Q: What is the target, and where does the binder sit?

A: It is an antitoxin Xre/MbcA/ParS-like toxin-binding domain-containing protein from Alphaproteobacteria, possibly just one domain of it. The site spans helices and loops toward its C-terminal end. Nothing here is measured: structures and binding effects alike are computed.

Q: The target sequence is: MQATETGAVSEARRIAKFMGLSDWAKVDDLALVERVAKGFPVKTATVVIERIDPQGKFVRATDIIPKSTLHRRKHALTKDESEKVWALSKVFYEVLKIYHDDAGRAARFMIQEHPMLGGRTPIDLAKESIAGADLVLKLLAKADAGVAA

The starting design, a 92-residue minibinder, is: SSERVERLKRKLGQRFPILGRADIFDAEALLYQLVKAAKAGDPEEASEAIRELAEVLGFDPEDLARLSVEEVEELQREFMRLFAEKLARASR

Predicted starting complex, target first:
């Protein structure tokens, strides 16, 4: 018994599952807004980084949130920190879709320099800011034509 | 431009319409890597890019290996032109 997740509600739920949120099955777009505002558990940052980069080769949780935050904020990230973690997760989720859930190829895309990104890497842009993550998402959306099968 | 690069541009035009998004992004990044490796005189990095790029594009790796820096840049410009054309069609 397996449902295919193809809508906006399904996307938010799948990303929440990727992030390791304990109640991921109940997540939709509105619930996500509320959880970001409340703040994700601090461990969410490390879960996301481990799933993107399990060998620790190109990104660390401290690239996204301060070391002192990781050390002293064992309960919740701030809203701003949660937005960054969500944005990074959404980028990698969308890349996984393009690479058909091949995590190795998806990770490779994240570290390659792309002319369409001004020679920057997707991981550097996405971890720097929400705007950088949006730039990567816009590139991915532009290339979506003709591949919806 | 040499006969060699013109042949590769024709092959690229034939191959590009059947590339999926993953292969387009891979080729974009690998061509960029190849241009940079060629300019830096880094044969190990260039050889890596050539192997993978040839697989994605359906090229003979020796054809890519024999290109000058200027010819690789010409091939890159053609790829980016095709990519831009694809994006323009998707916007309509």
């Amino acid at each position: 018994m397996q449902a295919t997740e193809t809508g906006a509600v399904s996307e938010a739920r799948r990303i929440a599952k990727f992030m390791g949120l304990s109640d991921w099955a109940k997540v939709d777009d509105l619930a996500l807004v509320e959880r970001v505002a409340k703040g994700f558990p601090v461990k969410t940052a490390t879960v996301v980084i481990e799933r993107i980069d399990p060998q620790g080769k190109f990104v660390r949780a401290t690239d996204i949130i301060p070391k002192s935050t990781l050390h002293r904020r064992k309960h919740a990230l701030t809203k701003d920190e949660s937005e960054k973690v969500w944005a990074l997760s959404k980028v990698f989720y969308e890349v996984l879709k393009i690479y058909h859930d091949d995590a190795g190829r998806a990770a490779r895309f994240m570290i390659q320099e792309h002319p369409m990104l001004g020679g920057r890497t997707p991981i550097d842009l996405a971890k720097e800011s929400i705007a950088g993550a949006d730039l990567v998402l816009k590139l991915l959306a532009k290339a979506d034509a003709g591949v919806a099968a | 431009s040499s006969e060699r690069v013109e042949r590769l541009k024709r092959k690229l035009g034939q191959r590009f319409p059947i590339l999926g998004r993953a292969d387009i992004f891979d080729a974009e990044a690998l061509l960029y890597q190849l241009v940079k490796a060629a300019k830096a005189g880094d044969p190990e990095e260039a050889s890596e890019a050539i192997r993978e790029l040839a697989e994605v594009l359906g090229f003979d790796p020796e054809d890519l290996a024999r290109l000058s820096v200027e010819e690789v840049e010409e091939l890159q410009r053609e790829f980016m032109r095709l990519f831009a054309e694809k994006l323009a069609r998707a916007s309509r």

The first candidate has K86L and L87W, in binder helix 5. Lys86 has no steady target contact, and Leu87 rests against the target's Lys142. Is the pair predicted to enhance affinity, reduce it or leave it alone?

A: The prediction is about neutral, so neither is kept. Leu86 reaches the target's Gly146 and Trp87 still meets Lys142, but the added bulk brings no apparent net benefit.

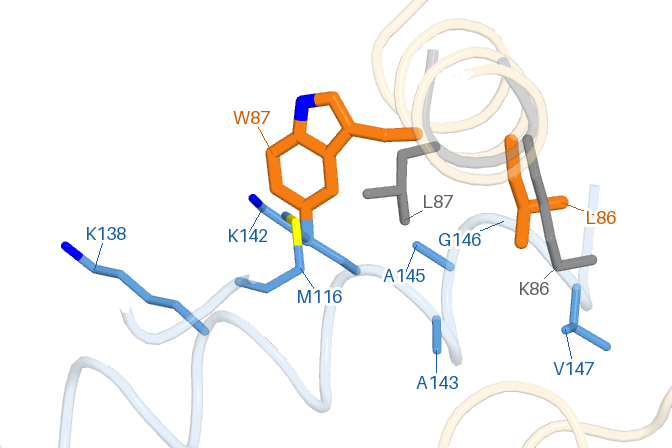
K86L and L87W near target Lys142 and Gly146, with old side chains gray, new ones orange and target residues blue. Only one of the repeated predictions is pictured each time, with dashes for its possible hydrogen bonds; the text follows the consensus of the predictions, so the two can differ.

Q: Suppose Q76M and L87I are present. In helix 5, Gln76 grazes the target's Pro115, while Leu87 lies against Lys142. Would the modelled binder be poorer?

A: No, a better one, and it becomes the best design so far. Ile87 stays on Lys142, Met76 has no steady target contact, and binder Phe83 loses the target's Met116. These contacts don't explain the gain, and neither replacement can be credited alone.

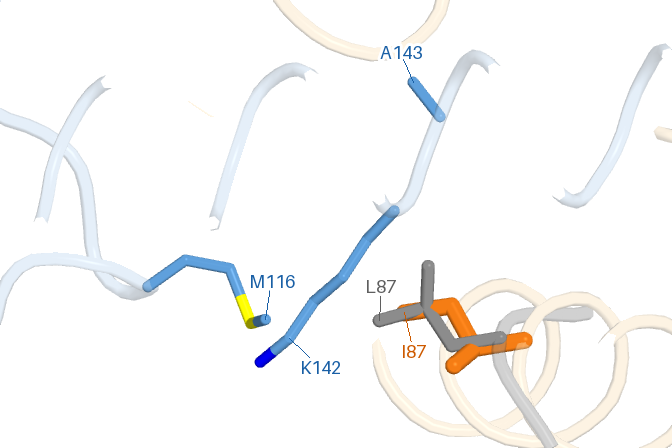
L87I beside target Met116, Lys142 and Ala143.

Q: Leu30, in binder helix 2, only brushes the target's Gln112. If I introduce L30H, does predicted binding go down?

A: Yes, it drops, so Leu30 stays. His30 skims target Arg108 and Gln112, and Phe83 regains Met116. Histidine may give up leucine's helix-favoring, nonpolar character without finding a firm partner.

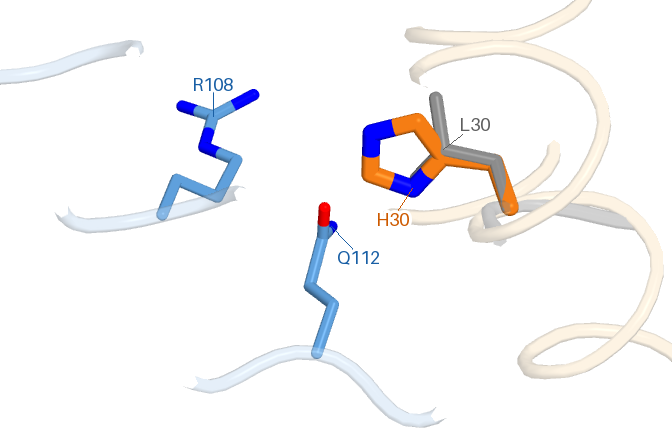
L30H beside target Arg108 and Gln112.

Q: Also in helix 2, Asp23 forms a salt bridge with the target's Arg105, and Ala29 sits against Gln112. What would you expect D23I with A29R to do to binding?

A: Probably weaken it greatly, so both are discarded. Ile23 loses the salt bridge, while Arg29 keeps Gln112 but puts its positive charge against the target's Arg108. Neighboring contacts shift too. Lost attraction and new repulsion could both contribute.

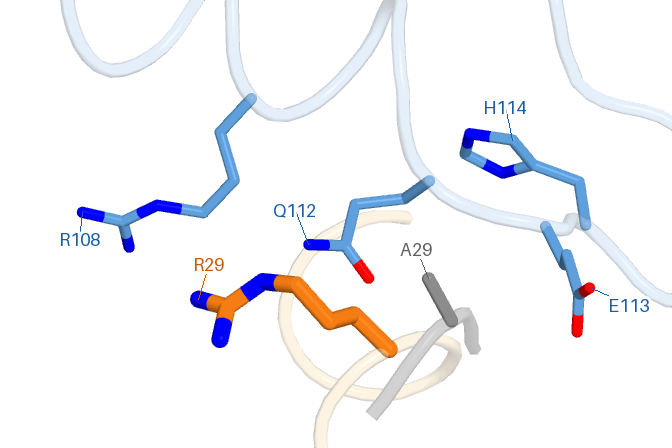
A29R among target Arg108, Gln112, Glu113 and His114.

Q: Binder Ile87 leans on the target's Lys142. Is the I87R candidate predicted to bind more or less avidly than the best design so far?

A: Less avidly, and Ile87 remains. Arg87 still touches Lys142, and Phe83 recovers Met116. An uncharged side chain plausibly suits the lysine's hydrocarbon stem better than another positive one does.

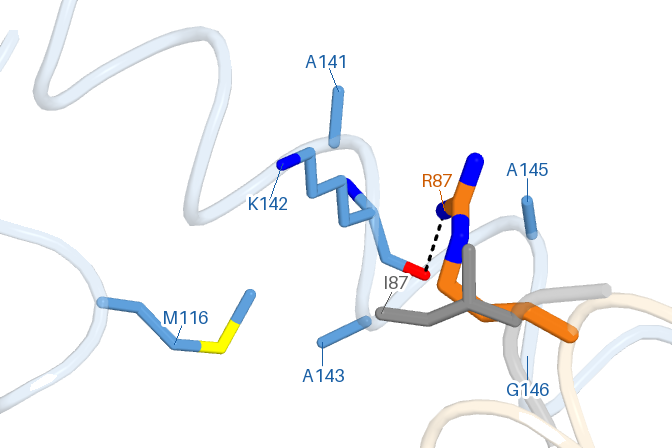
I87R near target Lys142 and Ala143.

Q: Tyr32, in helix 2, covers the target's loop residues Glu113, Pro115 and Gly119. After Y32G, does modelled binding fall?

A: No, it stays about level, and Tyr32 is retained. Gly32 hardly reaches Pro115, but binder Glu28, Met76 and Phe83 pick up target His114, Pro115 and Met116, respectively. That may offset the missing ring.

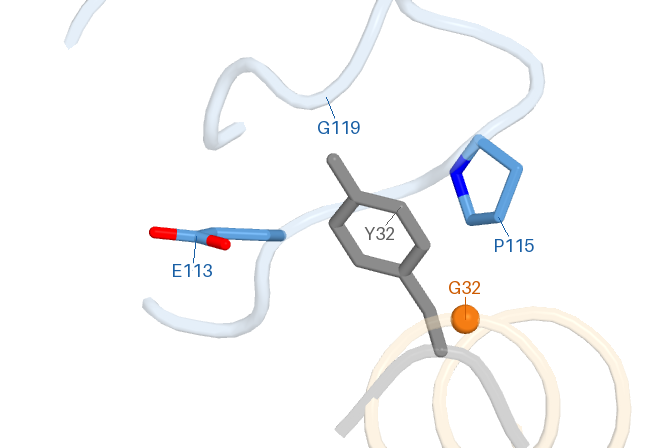
Y32G opposite target Glu113, Pro115 and Gly119.

Q: Ala84, in helix 5, makes no lasting target contact. How would you categorise the predicted effect of A84R on affinity?

A: Affinity-enhancing, so this is now the best design so far. Arg84 reaches the target's Met116, and binder Glu28, Met76 and Phe83 settle against His114, Pro115 and Met116, although Asp23 loses its bridge to Arg105. The longer side chain may help seat the binder on this loop.

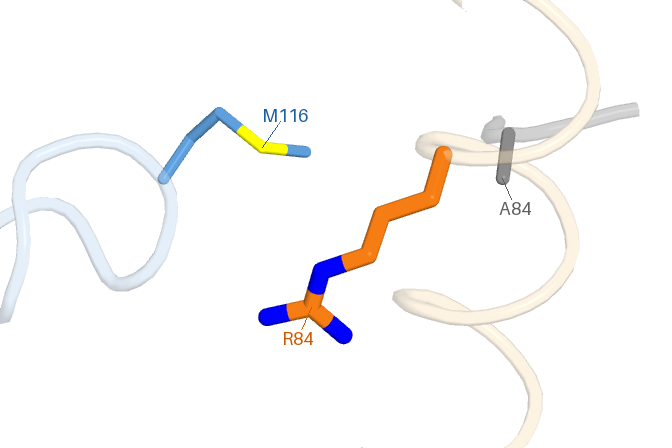
A84R beside target Met116.

Q: Suppose Y32G comes back, now with Arg84 present. Tyr32 still lies over target Glu113, Pro115 and Gly119. Does the prediction give a poorer binder?

A: Yes, a poorer one, so tyrosine stays. Gly32 again just grazes Pro115, but nothing is gained elsewhere. The contacts that may have compensated earlier already exist, which could be why losing the ring now has a cost.

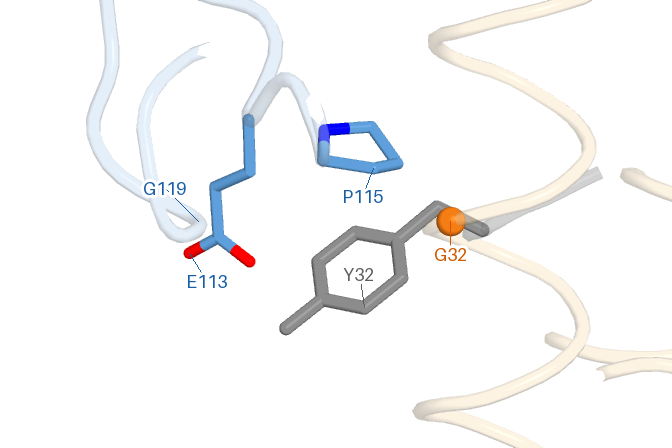
Y32G facing target Glu113, Pro115 and Gly119.

Q: Phe25, in helix 2, nestles among the target's Ile98, Phe109, Leu139, Leu140 and Ala143, and Tyr32 covers the loop as before. If I introduce F25L and Y32F, does computed binding go down?

A: No, it goes up, and both are carried forward. Leu25 keeps that nonpolar pocket except for Leu140, and Phe32 keeps tyrosine's contacts. Binder Ala29 gains His114 and Phe83 gains Leu139 and Lys142, while Arg84 leaves Met116. The smaller leucine may allow closer seating, but the share of each replacement is unknown.

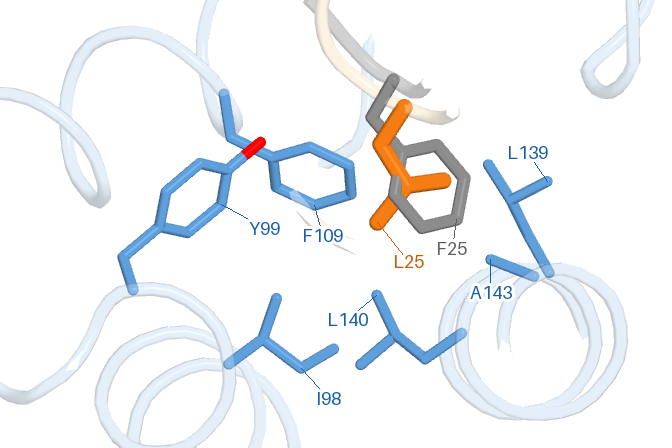
F25L among target Ile98, Phe109, Leu139, Leu140 and Ala143.

Q: Glu48, in binder helix 3, has no steady target partner, and Ala90, in helix 5, touches the target's Ala145. What should E48D with A90G do to predicted binding, if anything?

A: Probably next to nothing, and neither is adopted. Asp48 also lacks a partner, and Gly90 lightly brushes Ala145 and Gly146. The methyl group at this edge seems to contribute little.

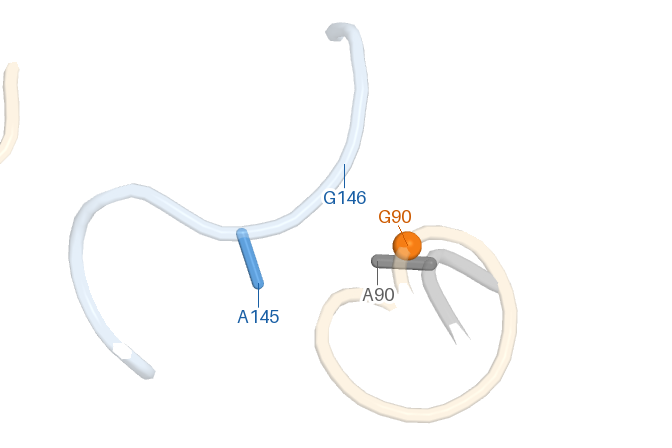
A90G beside target Ala145 and Gly146.

Q: Next come F32V and E48Y. Binder Phe32 spans target Glu113, Pro115 and Gly119, while Glu48 remains unengaged. Is this candidate expected to bind more or less avidly than the best design so far?

A: Far less avidly, so both are dropped. Val32 keeps only Pro115, which binder Met76 loses. Tyr48 hydrogen-bonds to the target's Arg108, and binder Lys36 moves against Glu113. Losing the ring may hurt, in line with the later glycine result, but Tyr48 could share responsibility.

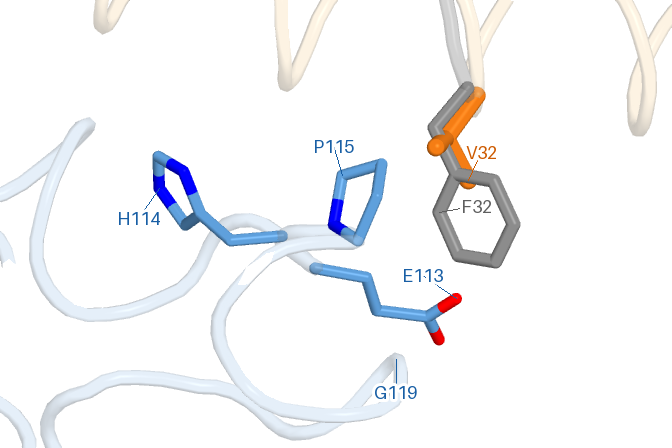
F32V beside target Glu113, His114, Pro115 and Gly119.

Q: Binder Leu25 contacts target Ile98, Phe109, Leu139 and Ala143. After L25M, is binding predicted to decline?

A: Yes, it goes down, and leucine stays. Met25 misses Ile98, while binder Ala29 loses His114 and Phe83 loses Lys142. Methionine is also nonpolar, but its flexible, unbranched chain probably fits the pocket less snugly.

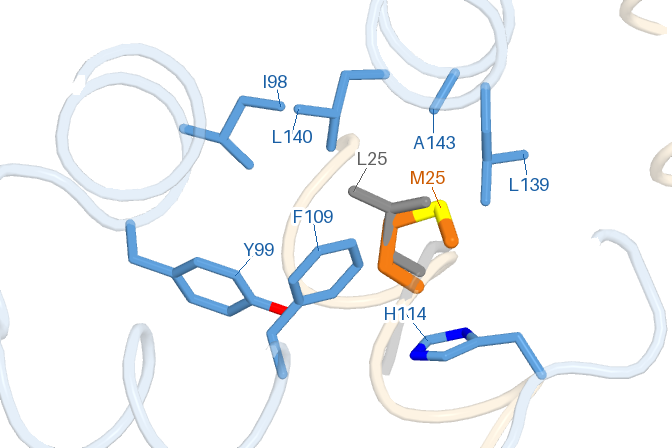
L25M among target Ile98, Phe109, Leu139 and Ala143.

Q: Binder Ala29 sits against the target's Gln112 and His114. Would you class A29Y as enhancing, reducing or neutral for predicted affinity?

A: Strongly affinity-reducing, so alanine remains. Tyr29 keeps those neighbors and adds Arg108 and Phe109, yet touching more need not mean fitting better. The space probably suits a small residue, which would also fit the result for the candidate containing Arg29.

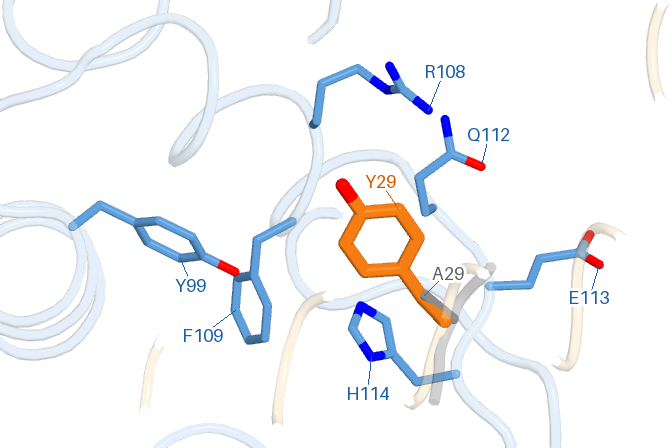
A29Y among target Arg108, Phe109, Gln112 and His114.

Q: Suppose L25Y and F83Y are present. Leu25 occupies the nonpolar pocket, and Phe83, in helix 5, lies against target Met116, Leu139, Lys142 and Ala143. Would the modelled binder be poorer?

A: Yes, much poorer, and neither is kept. Tyr25 trades Leu139 for Leu140, Tyr83 loses Leu139 and Lys142, and binder Ala29 leaves His114, though Arg21 gains Val147. Hydroxyl groups may be costly to bury in this greasy patch, but the two effects can't be separated.

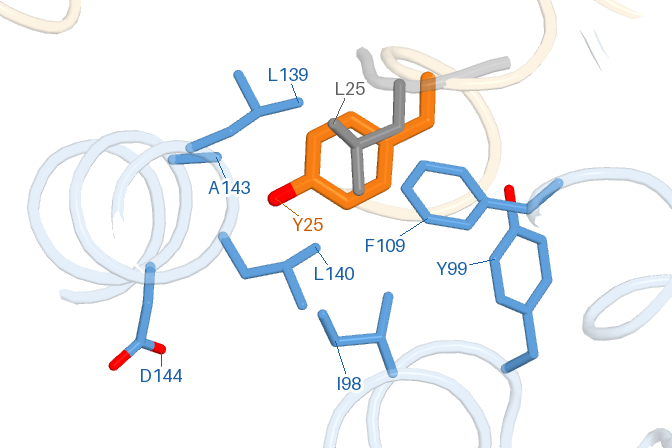
L25Y among target Ile98, Phe109, Leu139, Leu140 and Ala143.

Q: Binder Phe83 still has those same neighbors. If I introduce F83N, does predicted binding go down?

A: Yes, it drops sharply, so Phe83 stays. Asn83 holds no steady target contact, and binder Glu28 loses its grip on His114, hydrogen bond included, along with its hydrogen bond to the Met116 backbone. The ring apparently covers nonpolar surface and supports the neighboring polar contacts, which a short amide cannot do.

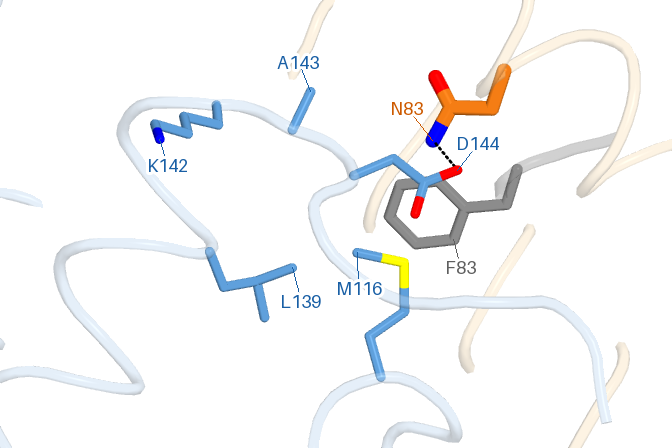
F83N near target Met116, Leu139, Lys142 and Ala143.

Q: Which design is best overall?

A: The one carrying F25L, Y32F, Q76M, A84R and L87I. It is predicted to bind far better than the start, with a confidently modelled interface.

Its sequence is: SSERVERLKRKLGQRFPILGRADILDAEALLFQLVKAAKAGDPEEASEAIRELAEVLGFDPEDLARLSVEEVEELMREFMRLFREKIARASR

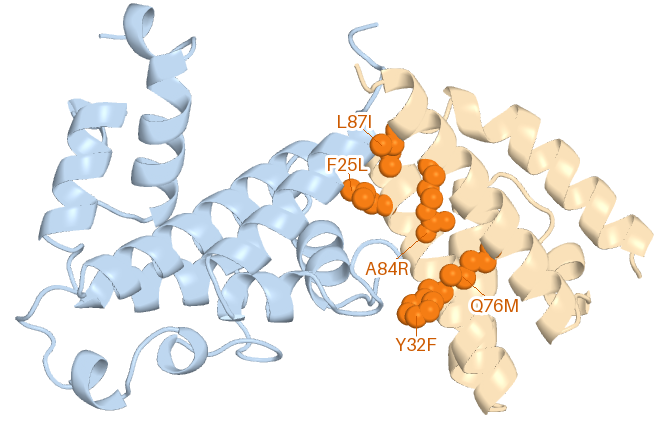
The final complex, with the target pale blue, the binder pale orange and side chains that differ from the start as orange spheres.

Q: What does this target want from a binder?

A: The predictions favor a nonpolar core supplied by helices 2 and 5: leucine at binder position 25 against target Ile98, Phe109, Leu139 and Ala143, and phenylalanine at 83 against Met116, Leu139, Lys142 and Ala143. They also favor a small residue at 29, an aromatic ring at 32 over the Pro115 loop, and an uncharged side chain such as isoleucine at 87. Arginine at 84 helps, though its direct contact does not persist.

Around that core, the model pairs binder Arg21 with target Asp144, Asp23 and Asp26 with Arg105, Lys36 with Glu113, and Glu52 with Arg108, while Glu28 hydrogen-bonds to His114 and the Met116 backbone. None of these binder residues is varied alone, so their individual worth is uncertain.

The predictions argue against bulk at 29, positive charge beside target Arg108 or Lys142, histidine at 30, methionine at 25, stripping the ring from 32, and polar groups in the patch shared by 25 and 83.